Q: Which residue stands out at this site on FAM136A-like, a protein from Veneridae clams?

A: A glutamine midway along the helical surface, reached by two of the antibody's loops. All structures and binding effects here are computed, and none has been measured.

Q: The target sequence, possibly a single domain, is: MEEISDRVQKATTKIFTELDRDLIRQMQGDMHRCSAKCCDVKTSGLDDVQRCVENCSIPLTQAQNFMQQEVENFQDRLNRCAKDCQDKLRDNLPSTPAESQMVQFRKELESCVSSCADDHIRKLPDLAKRLKSNISSMK

The starting Fv, numbered sequentially along each chain, is: VH: EVQLVESGGGLVKPGGSLRLSCAASGYLFIFFRLHWVRQAPGKGLEWIGYIYPFQATPHYNEKFKTRFTISVDKAKNSAYLQMNSLRAEDTAVYYCTRFRLTHKRFDYWGQGTLVTVSS VL: DIQMTQSPSSLSASVGDRVTITCRASEDISKALAWYQQKPGKVPKLLIYDASTLHTGVPSRFSGTGSGTDYTLTISSLQPEDVATYFCQQAKSLPFTFGQGTKLEIK

How do they meet?

A: Through the VH loops. CDR-H1 and CDR-H3 share that glutamine, target Q68. CDR-H1 also covers target F16 and V71, CDR-H2 lies against Q64 and M67, and CDR-H3 meets the acidic E72 and D76.

Q: Would VH L34M+F99L+T102S be worth keeping?

A: No, predicted binding declines. VH L99 keeps the backbone hydrogen bond to target Q68, S102 keeps both bonds to target E72, and position 34 makes no steady contact either way. VH L28 slips off target F74, but the contacts explain little else.

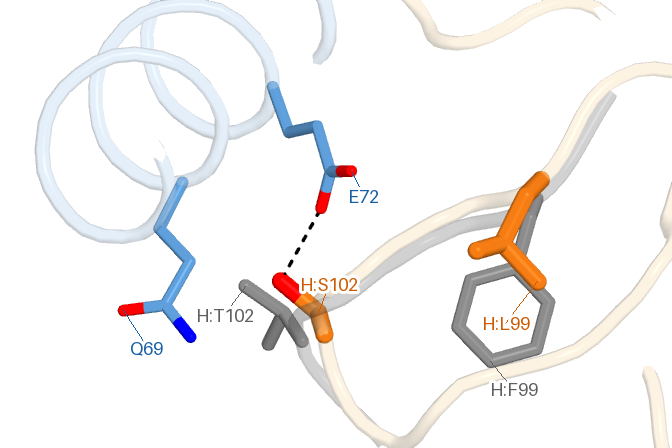
VH T102S and F99L near target Q69 and E72, with old side chains gray, new ones orange and target residues blue. Dashes in these pictures mark polar contacts in a single prediction; the description keeps to bonds found in a majority of the models.

Q: Can I make VH F32A+Q55F+T57Y without losing binding?

A: No, modelled binding drops. In CDR-H1, alanine gives up the ring's packing on target E72 and Q75. In CDR-H2, F55 trades a hydrogen bond to target Q64 for packing on I24 and Q64, while Y57 finds no partner. VH L28 also leaves target V71 and F74, so CDR-H1 may sit less snugly.

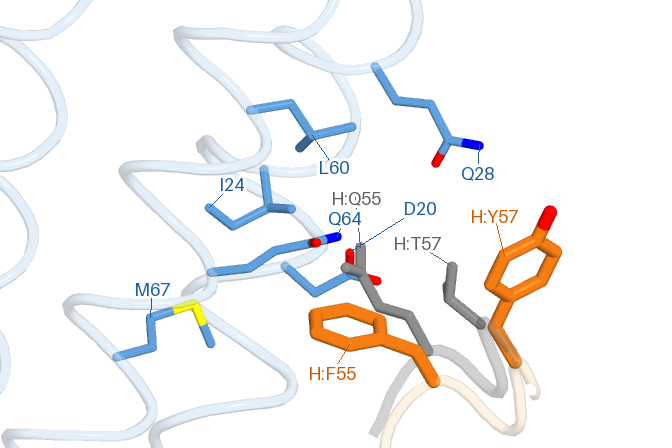
VH Q55F and T57Y near target I24, Q28 and Q64.

Q: What would you anticipate from VH R33H+F54L+T102N?

A: A large predicted decline from the incumbent, still the starting design. VH H33 loses arginine's hydrogen bonds to target N65 and Q68. L54 only grazes target F16, where the ring covered F16, D20 and M67, and N102 loses the bonds to target E72. All three loops suffer, so no single mutation can be blamed.

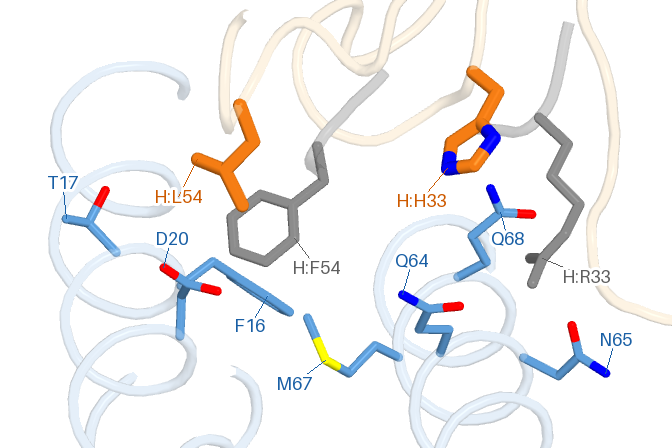
VH F54L and R33H near target F16, M67 and Q68.

Q: What is the expected effect of VH L101V?

A: It is expected to enhance binding, and this mutant becomes the incumbent. Valine keeps leucine's packing on target N65 and Q68 and its backbone bond to E72, and adds Q69. A shorter side chain, branched near the backbone, may fit CDR-H3 more closely against the helix.

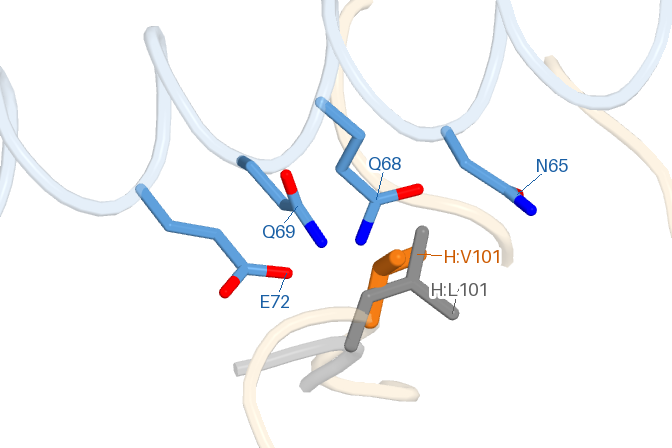
VH L101V among target N65, Q68, Q69 and E72.

Q: Could VH L28Y+F31A+T102I boost affinity?

A: No, it is predicted to reduce it. VH Y28 loses target F74 and the backbone bond to Q75. A31 still touches target F16 and V71 but cannot reach T12 or T13. I102 packs on target Q69 and E72 but has no hydroxyl to offer the acid. New contacts from VH F32 and Q55 apparently fail to compensate.

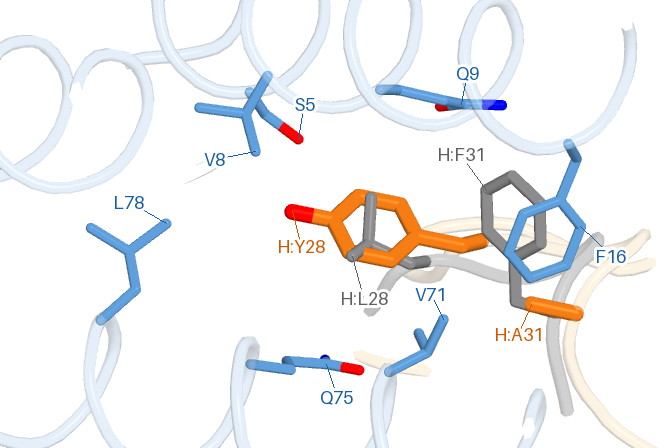
VH L28Y and F31A near target F16, V71 and Q75.

Q: Would VH R33T be worth adopting?

A: Not especially; computed binding barely changes, so the incumbent stays. Threonine loses arginine's side-chain bonds to target N65 and Q68 but keeps the backbone bond to Q68. Those long polar contacts probably earn little, perhaps because they cost water contacts and flexibility.

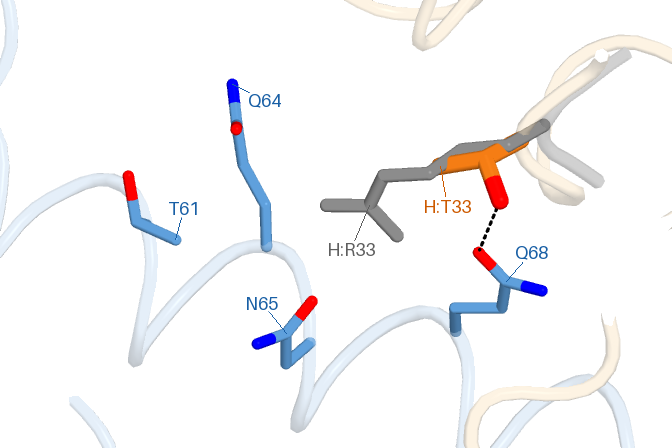
VH R33T near target N65 and Q68.

Q: Can I introduce VH F31Y+R33Q+Y52F without losing binding?

A: Yes, predicted binding improves, making this the incumbent. VH Y31 still packs on target F16 and V71 and adds hydrogen bonds to the backbone of T12 and T13. Q33 bonds to target N65 and holds Q68 without a charge, while F52 packs on target Q64 as tyrosine did. The new hydroxyl at VH 31 may help, but no mutant isolates it.

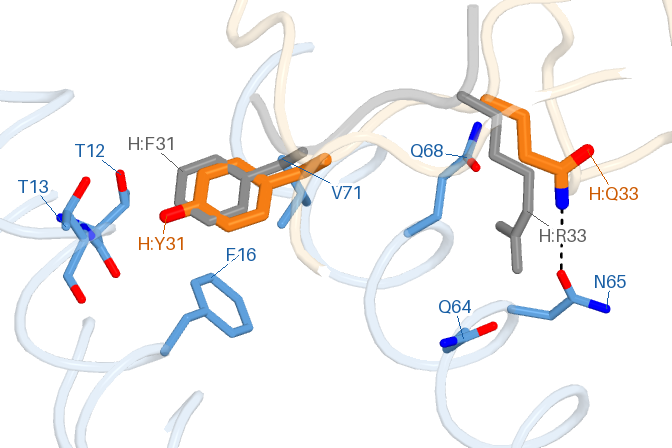
VH F31Y and R33Q near target T12, T13, N65 and Q68.

Q: What outcome would you anticipate for VH Y31W+Q33Y+F99Y?

A: A steep decline in modelled binding. VH W31 retains target F16 and V71 but loses the bonds to T12 and T13. Y33 and Y99 keep their predecessors' contacts. Three larger side chains might crowd the interface, though the contacts alone do not explain so large a fall.

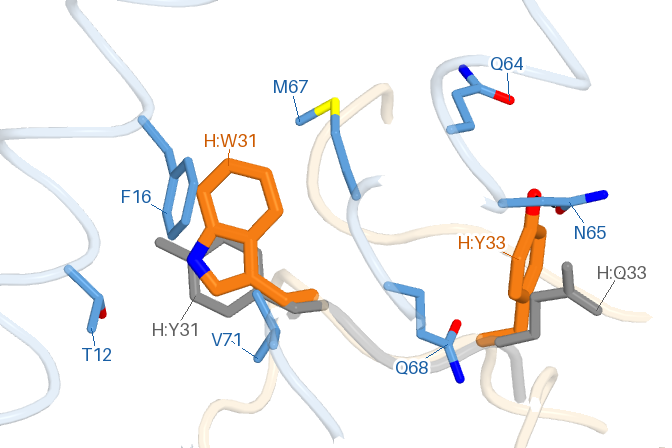
VH Y31W and Q33Y near target T12, F16 and Q68.

Q: What should I expect from VH T102S alone?

A: Essentially no effect on predicted binding, and the incumbent stays. Serine keeps both the backbone and hydroxyl bonds to target E72, so threonine's methyl seems dispensable. This suggests that the earlier decline involving T102S owed more to VH L34M or F99L.

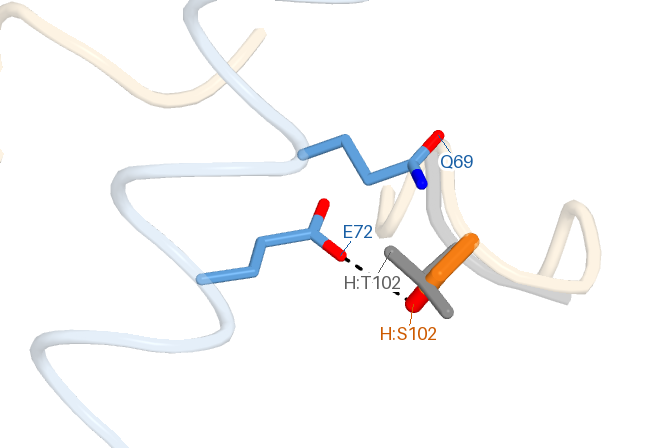
VH T102S beside target Q69 and E72.

Q: Could VH I30T+P58T+H103G raise affinity?

A: Yes, computed binding rises, and this mutant takes over as incumbent. None of these positions, one in each VH loop, touches the target steadily just before or after the change. VH Y31 even loses target T12, and VH Q55 loses a bond to target D20. The contacts do not explain the gain; altered loop shape or flexibility is one possibility.

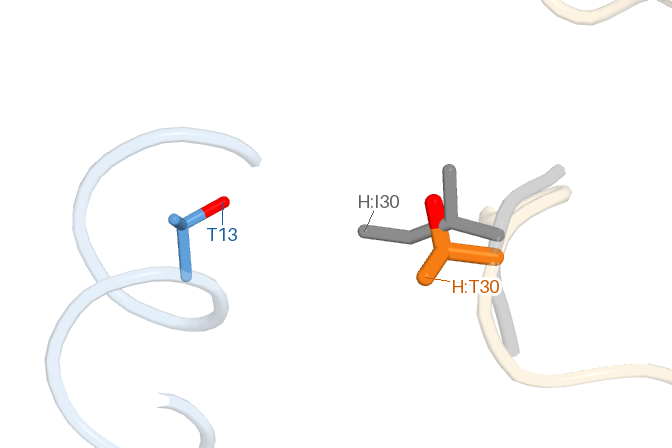
VH I30T near target T13.

Q: Is VH L28F+F54V+V101K worth keeping?

A: No, predicted binding declines. VH F28 keeps leucine's contacts and adds target V8, but V54 leaves target F16 and D20 and scarcely reaches M67. K101 exchanges target Q69 for N65 without forming a salt bridge. Losing the ring at VH 54 is a plausible cause, though not an isolated one.

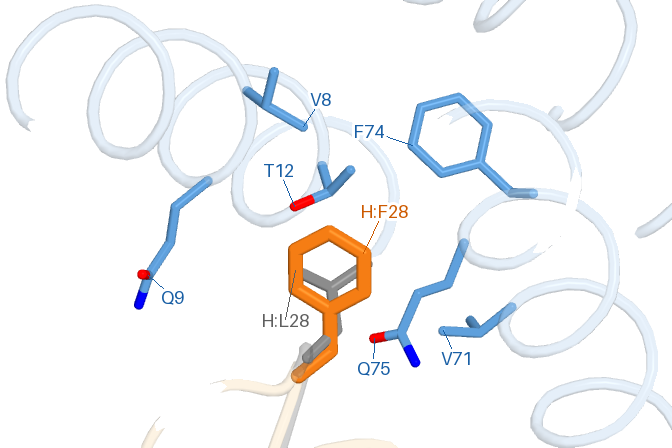
VH L28F near target V8, V71, F74 and Q75.

Q: Can I make VH Y31F+F52S+F54S and retain binding?

A: No, predicted binding falls sharply. The mutant has no reliable docked arrangement, so its contacts are unknown. In the incumbent, VH F52 and F54 together cover target F16, D20, Q64 and M67, and small polar serines probably cannot replace that surface. The starting design already had phenylalanine at VH 31, making it a less likely cause.

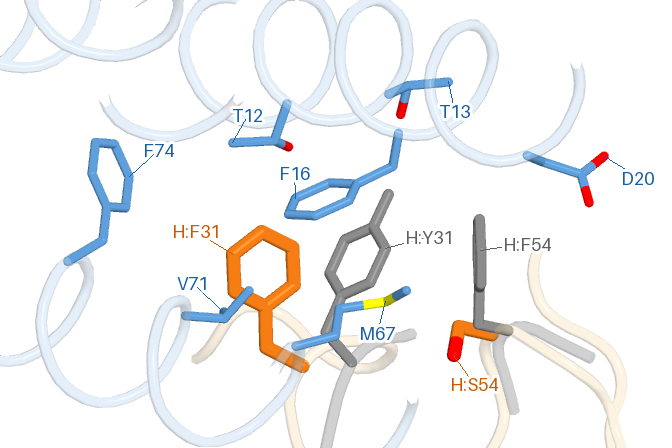
VH Y31F and F54S near target F16, M67 and V71, with the mutant laid onto the incumbent's pose.

Q: What would you anticipate with VH F52Y+V101I+T102K?

A: Essentially no predicted change, so the incumbent remains. VH Y52 keeps target Q64 but loses M67, which VH Y31 picks up. I101 keeps valine's contacts and adds target N65. K102 holds only the backbone bond to target E72, forming no salt bridge. Small gains and losses may cancel.

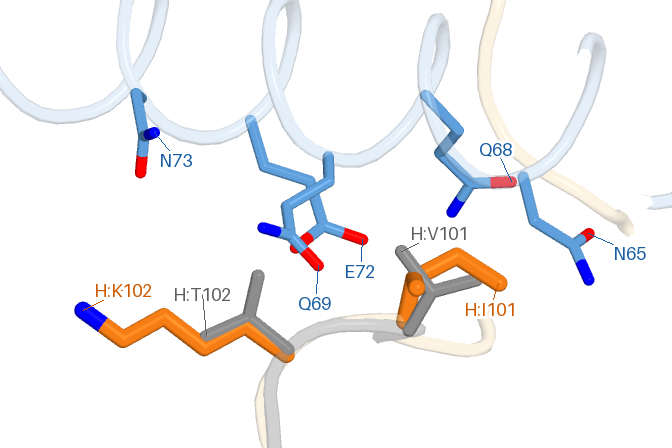
VH V101I and T102K near target N65, Q69 and E72.

Q: What is the expected effect of VH L28Y+Y31W+F54N?

A: It is expected to diminish binding. VH Y28 gains a hydrogen bond to target T12 but leaves V71 and F74. W31 adds target M67, while N54 loses all steady contact. Again, hydrophobic packing is surrendered at VH 28 and 54, and the additions do not seem to repay it.

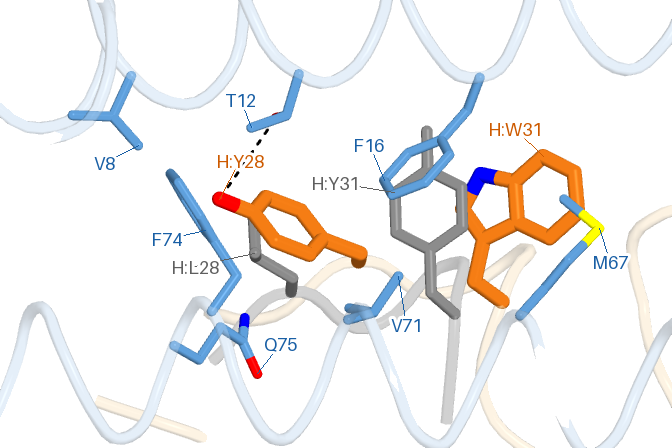
VH L28Y and Y31W near target T12, F16, M67 and V71.

Q: Could VH L28H+Y31I+T57Y strengthen binding?

A: No, modelled binding weakens. VH H28 abandons target V71, F74 and Q75 for packing on Q9 and T12 and bonds to T12 and T13. I31 keeps target F16 and V71. Y57 swaps a hydrogen bond to target Q64 for broad packing on M31, S57, L60, T61 and Q64. Touching more of the target is no guarantee of a gain.

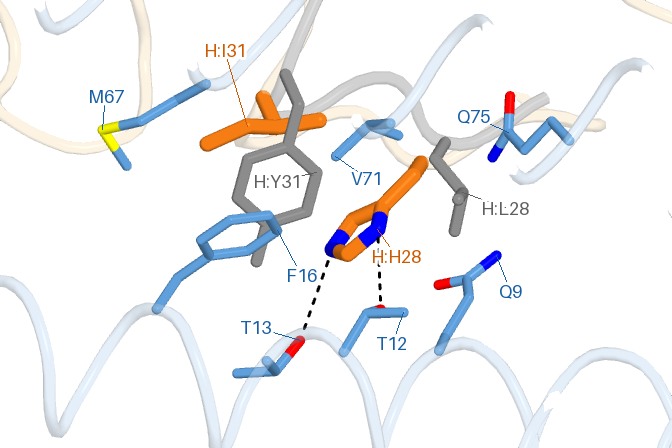
VH L28H and Y31I near target T12, T13, F16 and V71.

Q: Which design is best overall?

A: The one carrying VH I30T+F31Y+R33Q+Y52F+P58T+L101V+H103G, with VL unchanged. It is predicted to bind far better than the start, with a confidently modelled interface. Its sequence is: VH: EVQLVESGGGLVKPGGSLRLSCAASGYLFTYFQLHWVRQAPGKGLEWIGYIFPFQATTHYNEKFKTRFTISVDKAKNSAYLQMNSLRAEDTAVYYCTRFRVTGKRFDYWGQGTLVTVSS VL: DIQMTQSPSSLSASVGDRVTITCRASEDISKALAWYQQKPGKVPKLLIYDASTLHTGVPSRFSGTGSGTDYTLTISSLQPEDVATYFCQQAKSLPFTFGQGTKLEIK

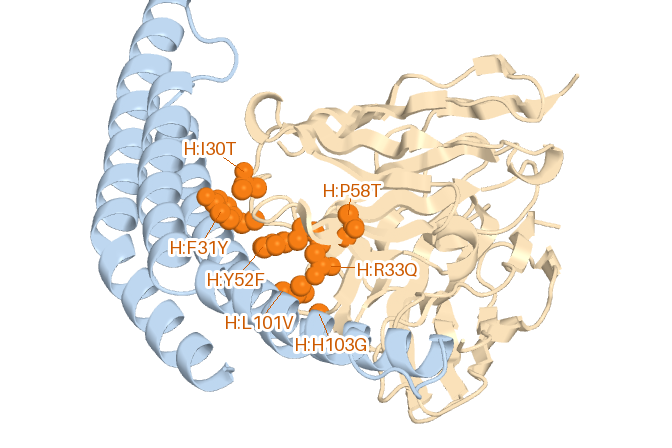
The final complex, with the target pale blue, the binder pale orange and side chains that differ from the start as orange spheres.

Q: What does this target want from a binder?

A: The predictions favor hydrophobic cover for target F16, M67, V71 and F74: leucine at VH 28, tyrosine at 31, and aromatic rings at 32, 52 and 54. Every mutant replacing VH L28 or F54 fares worse, although each carries other mutations too.

Along the polar stretch, they favor backbone bonds from VH 33 and 99 to target Q68, and from VH 101 and 102 to target E72. A compact branched side chain suits VH 101, threonine or serine suits 102, and 33 needs no positive charge. VH Q55 and T57 bond to target Q64, while VH R100, never varied, pairs with target E72 and D76.

The predictions argue against shrinking the CDR-H2 rings, enlarging VH 31, 33 and 99 together, or trading the hydrophobic patch for hydrogen bonds at its edge.